User: The target is a nuclear transport factor 2 family protein from Bacteroidota.
Target sequence: MVTETFAKSFADTWAAAWNAHNLDAILSHYSDNFTIETPMAAKLLAGNEGVVHGKEAVREYWQIGLQRIPDLHFEILDVLTGINSLTIYYINTATGRKSAESLFFNDTGKIHRAFVMYS
Starting nanobody sequence: QVQLVESGGGSVQPGESLRLSCQASGRLSSFRSVAWYRQAPGKQRELVARINRERLIRYGDSAWGRFTISRDNTRNTVYLQMTSLNVEDTAVYYCNGITDPDDDQYLFEFYWGRGTQVTVSS

In silico complex, binder last:
Amino acid sequence: MVTETFAKSFADTWAAAWNAHNLDAILSHYSDNFTIETPMAAKLLAGNEGVVHGKEAVREYWQIGLQRIPDLHFEILDVLTGINSLTIYYINTATGRKSAESLFFNDTGKIHRAFVMYS
Amino acid sequence: QVQLVESGGGSVQPGESLRLSCQASGRLSSFRSVAWYRQAPGKQRELVARINRERLIRYGDSAWGRFTISRDNTRNTVYLQMTSLNVEDTAVYYCNGITDPDDDQYLFEFYWGRGTQVTVSS
């Protein structure tokens, strides 16, 4: 069960890792074989239909995003809680785009599925 | 094609001021945000300041308290007013613009100027 206290603390740590552009810190929250579903992957990765599997492939995908926006910076707008999940609602201050990122935790407390929605 | 052209660079002494200009060949209002970056020899390009369409501003660490970014849509120009310059401000200063996605709604277009040199030496 994800508590509100845990969700807020996790979201702050997650955003700090992104704002430091530290891929190792970001990926440390994820399981080795996690998947991320995002329409952005379908646009950035040739032949991809919007799902990236595994830490190595996701690292490569996220590196493209960080290279495209050198001052990428997320500000959290809200954090919502589910049973074993949470959603971080945030804004990218470089682009002004808002995003909702839903994160589902496995039994060891790692994210094993993620879903991204954009404004 | 949209172009961003920087001007106003030059050589100055420590403590002096400079104003850089970034002029857009198209409408500046079509940019979601415009930023100034700089790159000193041997260093990575770093954010100096970013201003969005609503005039909300983010400053990089090196610019805090000394530099001011502003946006004039009628002149299609973004300015960087630099004061209290020191030798560590010596760099090529680049203008960067981000426009709305074309027809796929997800990929922003990024535009970079060619840069303008600022040199601070005594």
The structures and the binding outcomes discussed here are all computed, and none has been measured. Take Phe108Asp first, in CDR3 of the nanobody. Is this design predicted to gain or lose affinity against the starting design, which is the current lead?

Model: Numbering runs sequentially along each chain as shown. In the lead, the binder's Phe108 packs against Thr95 and Arg97 of the target, while its backbone hydrogen-bonds to the target's Arg68. The replacement is predicted to lose affinity, so the lead stays as it is. The model doesn't place Asp108 reliably, so its new contacts can't be read. A likely reason is that a small, charged side chain can't replace the packing of an aromatic ring, even with a positively charged arginine nearby.

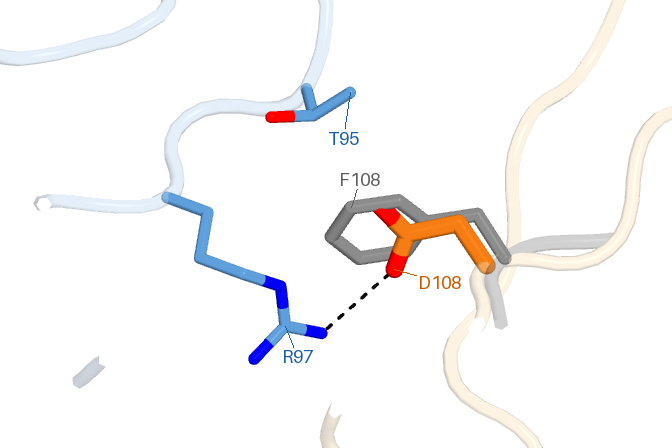
Phe108Asp near target residues Thr95 and Arg97, with the old side chain in gray, the new one in orange and the target's residues in blue. Only one of the repeated predictions is pictured each time, with dashes for its possible hydrogen bonds; the text counts only contacts that most of the models share.

User: Next is Arg32Ser, in CDR1. What is the predicted binding consequence?

Model: The side chain of the binder's Arg32 hydrogen-bonds to the backbone of the target's Thr95. The word is decline, and the predicted drop is large. The starting design remains the current lead. No dependable position emerges for Ser32, but serine is much shorter than arginine, so it probably can't cover the same ground beside Thr95.

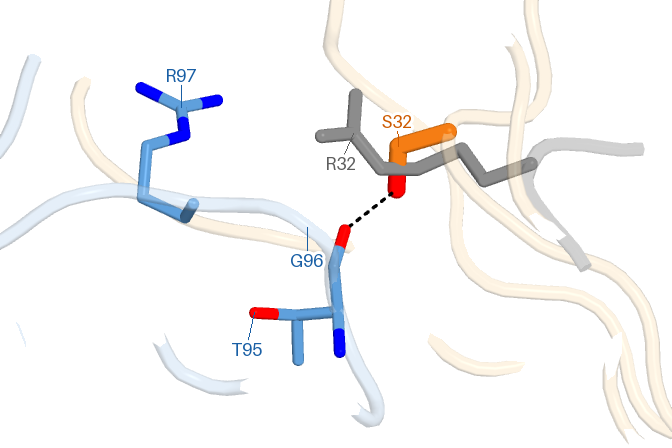
Arg32Ser near target residues Thr95, Gly96 and Arg97.

User: Back to position 108, this time with Phe108Tyr. Is this design predicted to bind worse than the current lead?

Model: Phe108 is still the residue that packs on the target's Thr95 and Arg97 and pairs through its backbone with Arg68. No, the design is predicted to bind better, and it becomes the current lead. Tyr108 keeps all of those contacts and adds a hydrogen bond to Arg97. Elsewhere, the binder's Asp100 now forms a salt bridge with Arg97, Arg32 sits close to that same positive charge, and the backbone hydrogen bond from Tyr106 to Arg97 is lost. The likely benefit is that tyrosine keeps the aromatic ring and adds a polar group that can engage the arginine.

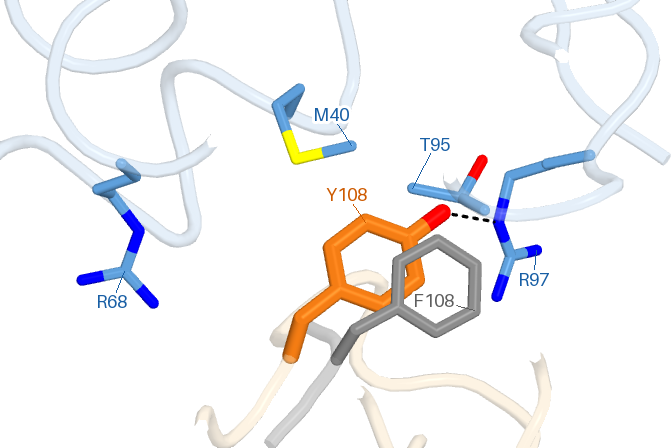
Phe108Tyr near target residues Met40, Arg68, Thr95 and Arg97.

User: Now Tyr108Arg, made on that new lead. If I left it out of the panel, would I be missing a better predicted binder?

Model: The residue being replaced, Tyr108, packs on the target's Thr95 and Arg97, hydrogen-bonds to Arg97 and uses its backbone to reach Arg68. No, you can leave it out: binding is predicted to fall sharply, and the Tyr108 design stays in the lead. The modelled position of Arg108 is too uncertain to interpret in detail. The replacement removes the aromatic ring and brings a positive charge to a site already lined by the target's Arg68 and Arg97, so repulsion may add to the lost packing.

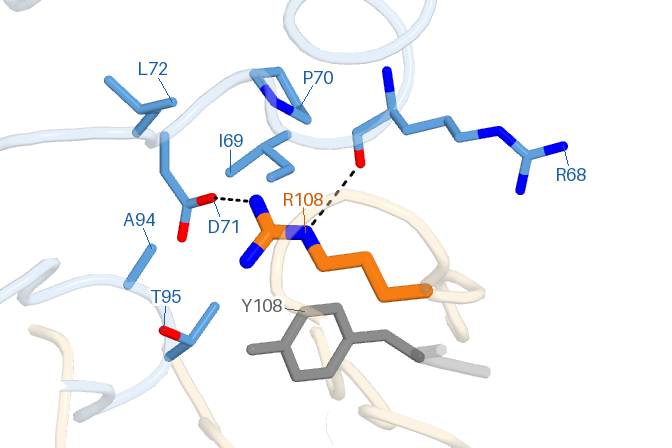
Tyr108Arg near target residues Arg68, Ile69, Pro70, Asp71, Leu72, Ala94 and Thr95.

User: How would you categorise Tyr108Ser: affinity-enhancing, affinity-reducing or affinity-neutral?

Model: The same tyrosine contacts are at stake, with Thr95, Arg97 and Arg68 of the target. The computed category is affinity-reducing, by a wide margin, and the lead is unchanged. Ser108 has no reliable pose. Serine is polar like tyrosine but has no ring, which suggests that a hydroxyl group alone isn't enough here.

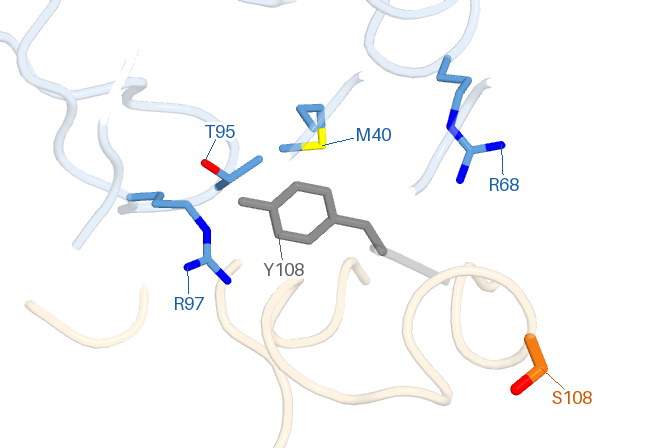
Tyr108Ser, with the variant laid onto the earlier design's pose, near target residues Met40, Arg68, Thr95 and Arg97.

User: Help me understand Tyr106Phe, also in CDR3. How well is the binder expected to recognise the target with this replacement?

Model: Tyr106 of the binder packs into a patch formed by the target's Pro39, Met40, Lys43 and Tyr118. Recognition is expected to look essentially the same, so the current lead is kept. Phe106 packs on the same four target residues. The two side chains differ only by a hydroxyl group, which seems to matter little at this spot; the shared aromatic ring probably does the work.

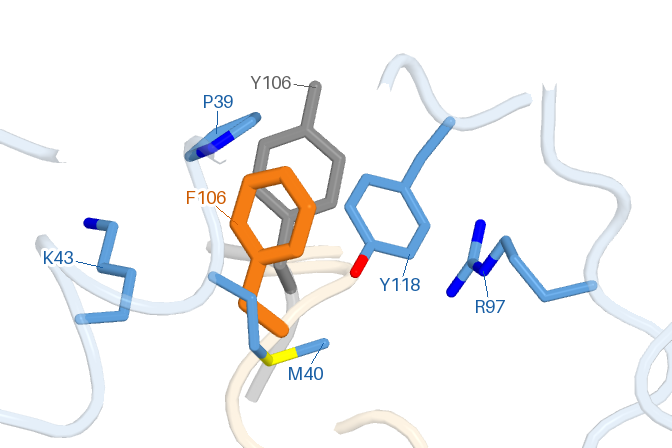
Tyr106Phe near target residues Pro39, Met40, Lys43, Arg97 and Tyr118.

User: Moving to CDR2, does Leu56Ser gain or lose predicted affinity relative to the current lead?

Model: Leu56 of the binder rests against the target's Thr93. The replacement is predicted to lose a great deal of affinity, and the lead stands. The model offers no clear placement for Ser56. Swapping a greasy side chain for a small polar one probably gives up hydrophobic contact, although a single neighbour on the target doesn't fully explain so large an effect.

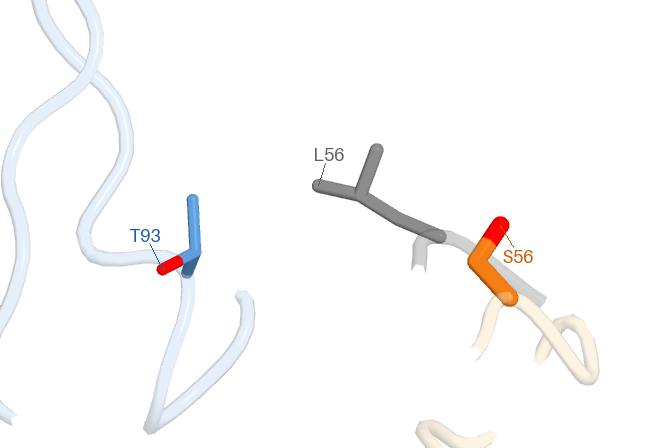
Leu56Ser near target residue Thr93.

User: Asp104Thr, in CDR3: what verdict describes its predicted effect on binding?

Model: In the current lead, the binder's Asp104 makes only a glancing contact with the target's Lys43. Decline is again the word, and a steep one by prediction; the lead doesn't change. Thr104 can't be positioned with confidence. Threonine has no negative charge, so the design may lose a favourable attraction to Lys43, though the weak contact seen beforehand leaves the size of the drop partly unexplained.

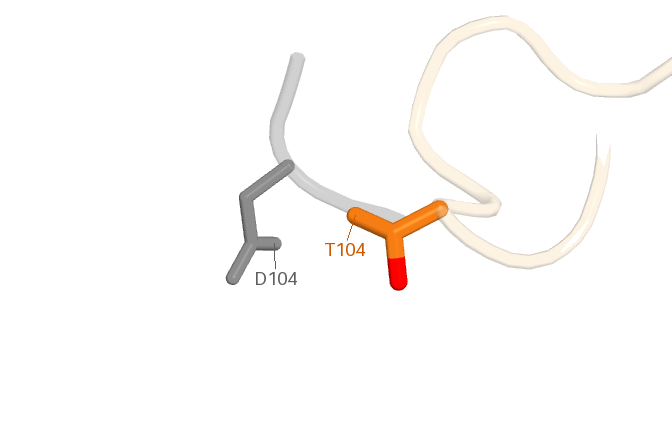
Asp104Thr, with the variant laid onto the earlier design's pose and no target residue close enough to be drawn.

User: One position along, is Gln105Lys predicted to be worse at binding than the current lead?

Model: Gln105 of the binder forms a hydrogen bond with the target's Lys43. No, this design is predicted to be better, and it takes over as the current lead. Lys105 hydrogen-bonds to the backbone of the target's Ser119, packs on Arg97 and makes a backbone hydrogen bond to Arg97. Its positive charge also lies near that of Arg97, which should be unfavourable. The new contacts presumably outweigh that cost, helped by lysine's longer side chain.

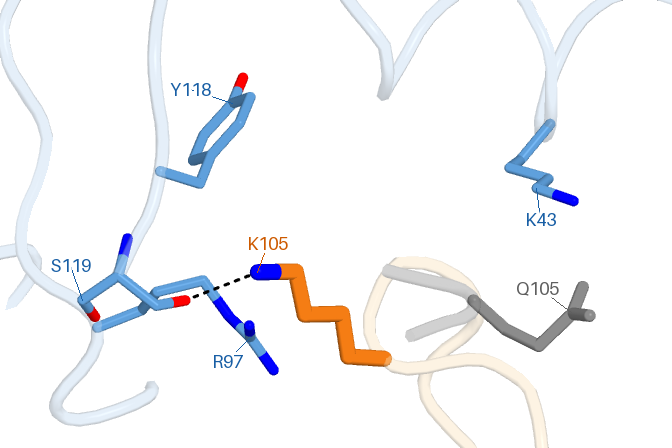
Gln105Lys near target residues Lys43, Arg97, Tyr118 and Ser119.

User: Now Arg32Leu, on the Lys105 design. Would dropping it mean missing a better predicted binder?

Model: Arg32 now packs on the target's Thr95 as well as hydrogen-bonding to its backbone, and its charge sits near that of Arg97. No, nothing better would be missed: binding is predicted to be about the same, and the lead keeps Arg32. Leu32 still packs on Thr95 but can't make the hydrogen bond. The binder's Tyr108 gains contact with Met40, while Arg58 loses its hydrogen bond to His73. One plausible reading is that leucine's bulk preserves the packing and its neutrality removes the charge clash, offsetting what is lost. Serine, tried here earlier, offers far less bulk.

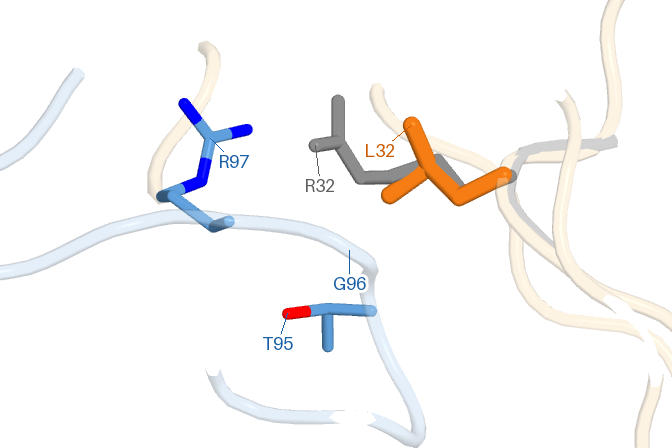
Arg32Leu near target residues Thr95, Gly96 and Arg97.

User: Categorise Tyr106Gln for me: enhancing, reducing or neutral for predicted affinity?

Model: Tyr106 still packs on the target's Pro39, Met40, Lys43 and Tyr118. The prediction is affinity-reducing, and strongly so; the current lead holds. Gln106 has no settled pose. Glutamine is polar and has no ring, so it probably packs poorly in this patch, whereas phenylalanine, which keeps the ring, was predicted to be as good as tyrosine.

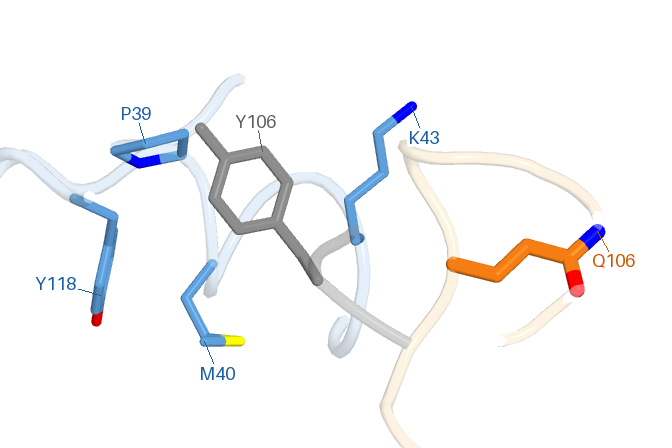
Tyr106Gln, with the variant laid onto the earlier design's pose, near target residues Pro39, Met40, Lys43 and Tyr118.

User: What should I understand about Tyr108Thr and its expected effect on recognition of the target?

Model: Tyr108 packs on the target's Thr95 and Arg97, hydrogen-bonds to Arg97 and meets Arg68 through its backbone. Recognition is expected to suffer badly, and the lead is retained. The model can't settle where Thr108 goes. Like serine, threonine has a hydroxyl group but no aromatic ring, and the ring again appears to be what the site misses.

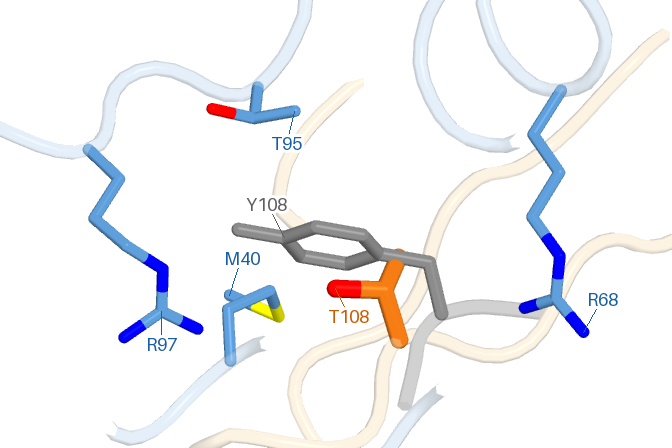
Tyr108Thr near target residues Met40, Arg68, Thr95 and Arg97.

User: In CDR2, does Asn52Thr gain or lose predicted affinity against the current lead?

Model: Asn52 of the binder only grazes the target's Thr93 and Gly96. The replacement is predicted to gain affinity, and by a large amount, so this design becomes the current lead. Thr52 packs on Gly96. Nearby, the binder's Arg32 now packs on Arg97 and Tyr108 on Met40, while Lys105 is no longer so close to the charge of Arg97. Threonine is less polar than asparagine and may suit close packing against glycine better, but these modest changes don't fully account for the size of the gain.

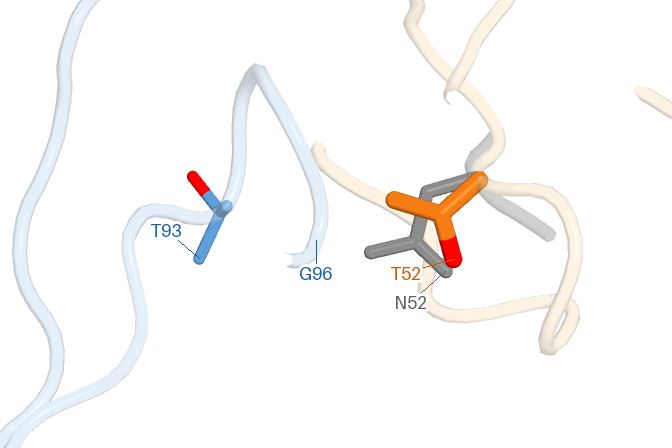
Asn52Thr near target residues Thr93 and Gly96.

User: What does Ser33Asn in CDR1 do to predicted binding?

Model: The side chain of the binder's Ser33 hydrogen-bonds to the backbone of the target's Ala94. Decline, and the model expects it to be severe; the Thr52 design still leads. Asn33 has no trustworthy placement. Asparagine can also form hydrogen bonds, so the likelier problem is its larger size in a spot that holds a small serine.

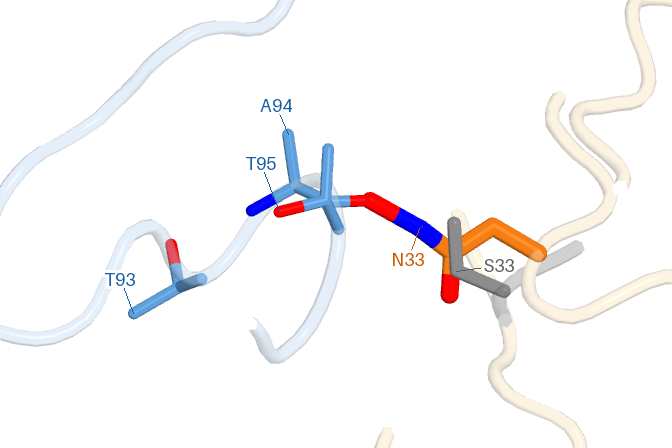
Ser33Asn near target residues Thr93, Ala94 and Thr95.

User: Is Arg58Thr, in CDR2, predicted to be worse than the current lead?

Model: Arg58 of the binder packs on the target's His73 and hydrogen-bonds to it. Yes, it is predicted to be worse, and the lead is unchanged. Thr58 leaves His73 and makes only slight contact with Thr93, and the binder's Leu107 no longer packs on Lys43. The shorter side chain probably can't reach His73.

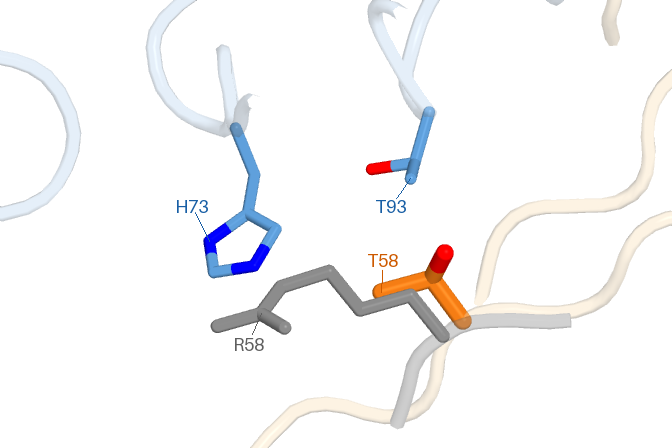
Arg58Thr near target residues His73 and Thr93.

User: If I dropped Asp102Glu, in CDR3, would I lose a better predicted binder?

Model: Asp102 has no steady contact with the target. No, you wouldn't: binding is predicted to be about the same, and the lead stays. Glu102 makes no steady contact either. The charge is unchanged and the residue appears to sit away from the interface, so a small difference in length has little to act on.

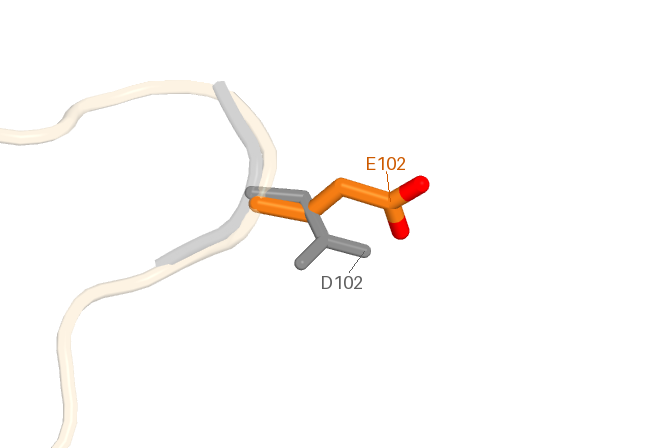
Asp102Glu, with no target residue close enough to be drawn.

User: And Ile98Leu, at the start of CDR3: enhancing, reducing or neutral?

Model: Ile98 of the binder packs on the target's Ile69. The prediction is affinity-neutral, so the current lead is kept. Leu98 packs on Thr95 instead, while Tyr108 moves onto Ile69 and Tyr106 onto Arg97. Arg58 exchanges its bond with His73 for one to the backbone of Asp71, Tyr37 loses its bond to that backbone, and Asp104 no longer packs on Lys43. Both side chains are hydrophobic and similar in size, so the gains and losses plausibly balance.

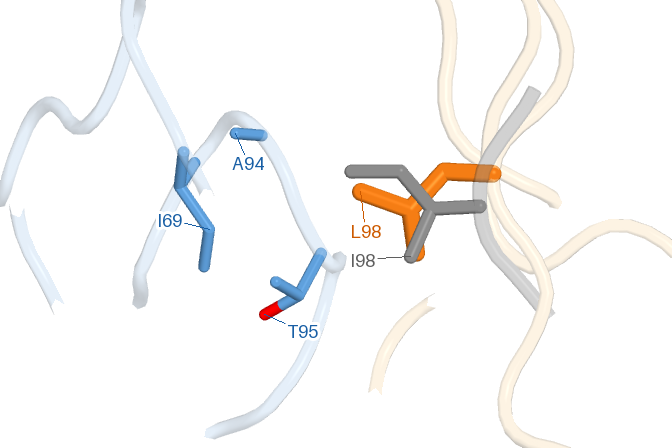
Ile98Leu near target residues Ile69, Ala94 and Thr95.

User: Which design is best overall, then?

Model: It is the one carrying Phe108Tyr, Gln105Lys and Asn52Thr together, predicted to bind far better than the starting nanobody.
Final sequence: QVQLVESGGGSVQPGESLRLSCQASGRLSSFRSVAWYRQAPGKQRELVARITRERLIRYGDSAWGRFTISRDNTRNTVYLQMTSLNVEDTAVYYCNGITDPDDDKYLYEFYWGRGTQVTVSS

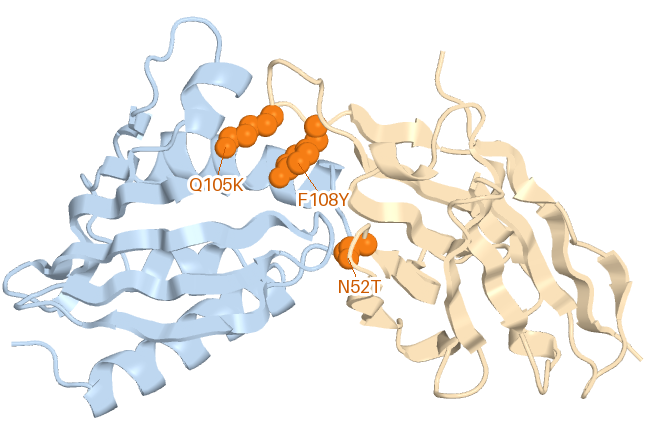
The whole final complex, with the target in pale blue, the binder in pale orange and the side chains that differ from the start as orange spheres.

User: What does this target seem to want from a binder?

Model: The predictions favor an aromatic side chain at position 108, next to the target's Thr95 and Arg97. Tyrosine does better than phenylalanine, while aspartate, arginine, serine and threonine all fall short. Position 106 also wants a ring, against Pro39, Met40, Lys43 and Tyr118; tyrosine and phenylalanine serve equally, and glutamine doesn't.

Around those rings, lysine is favored over glutamine at 105, and threonine over asparagine at 52. Position 58 favors a long arginine that reaches His73. Position 33 favors a small serine beside Ala94, and 56 a greasy leucine against Thr93. At 104, keeping the acidic residue near Lys43 looks wise. Each of these rests on a single replacement, so treat them as leads rather than rules.

Some positions are more forgiving. Arginine and leucine are predicted to be equivalent at 32, though serine fails there, and isoleucine and leucine are interchangeable at 98. Position 102 tolerates aspartate or glutamate.

Several contacts in the final model were never varied: Arg50 and Tyr37 with the target's Asp71, Asp100 with Arg97, Leu107 with Lys43 and Leu44, and Phe110 with Arg68 and Ile69. They look sensible to keep, but their importance is untested even by prediction.

Above all, avoid trading the rings at 106 and 108 for small or polar side chains, and avoid assuming that a hydrogen-bonding group can make up for lost packing.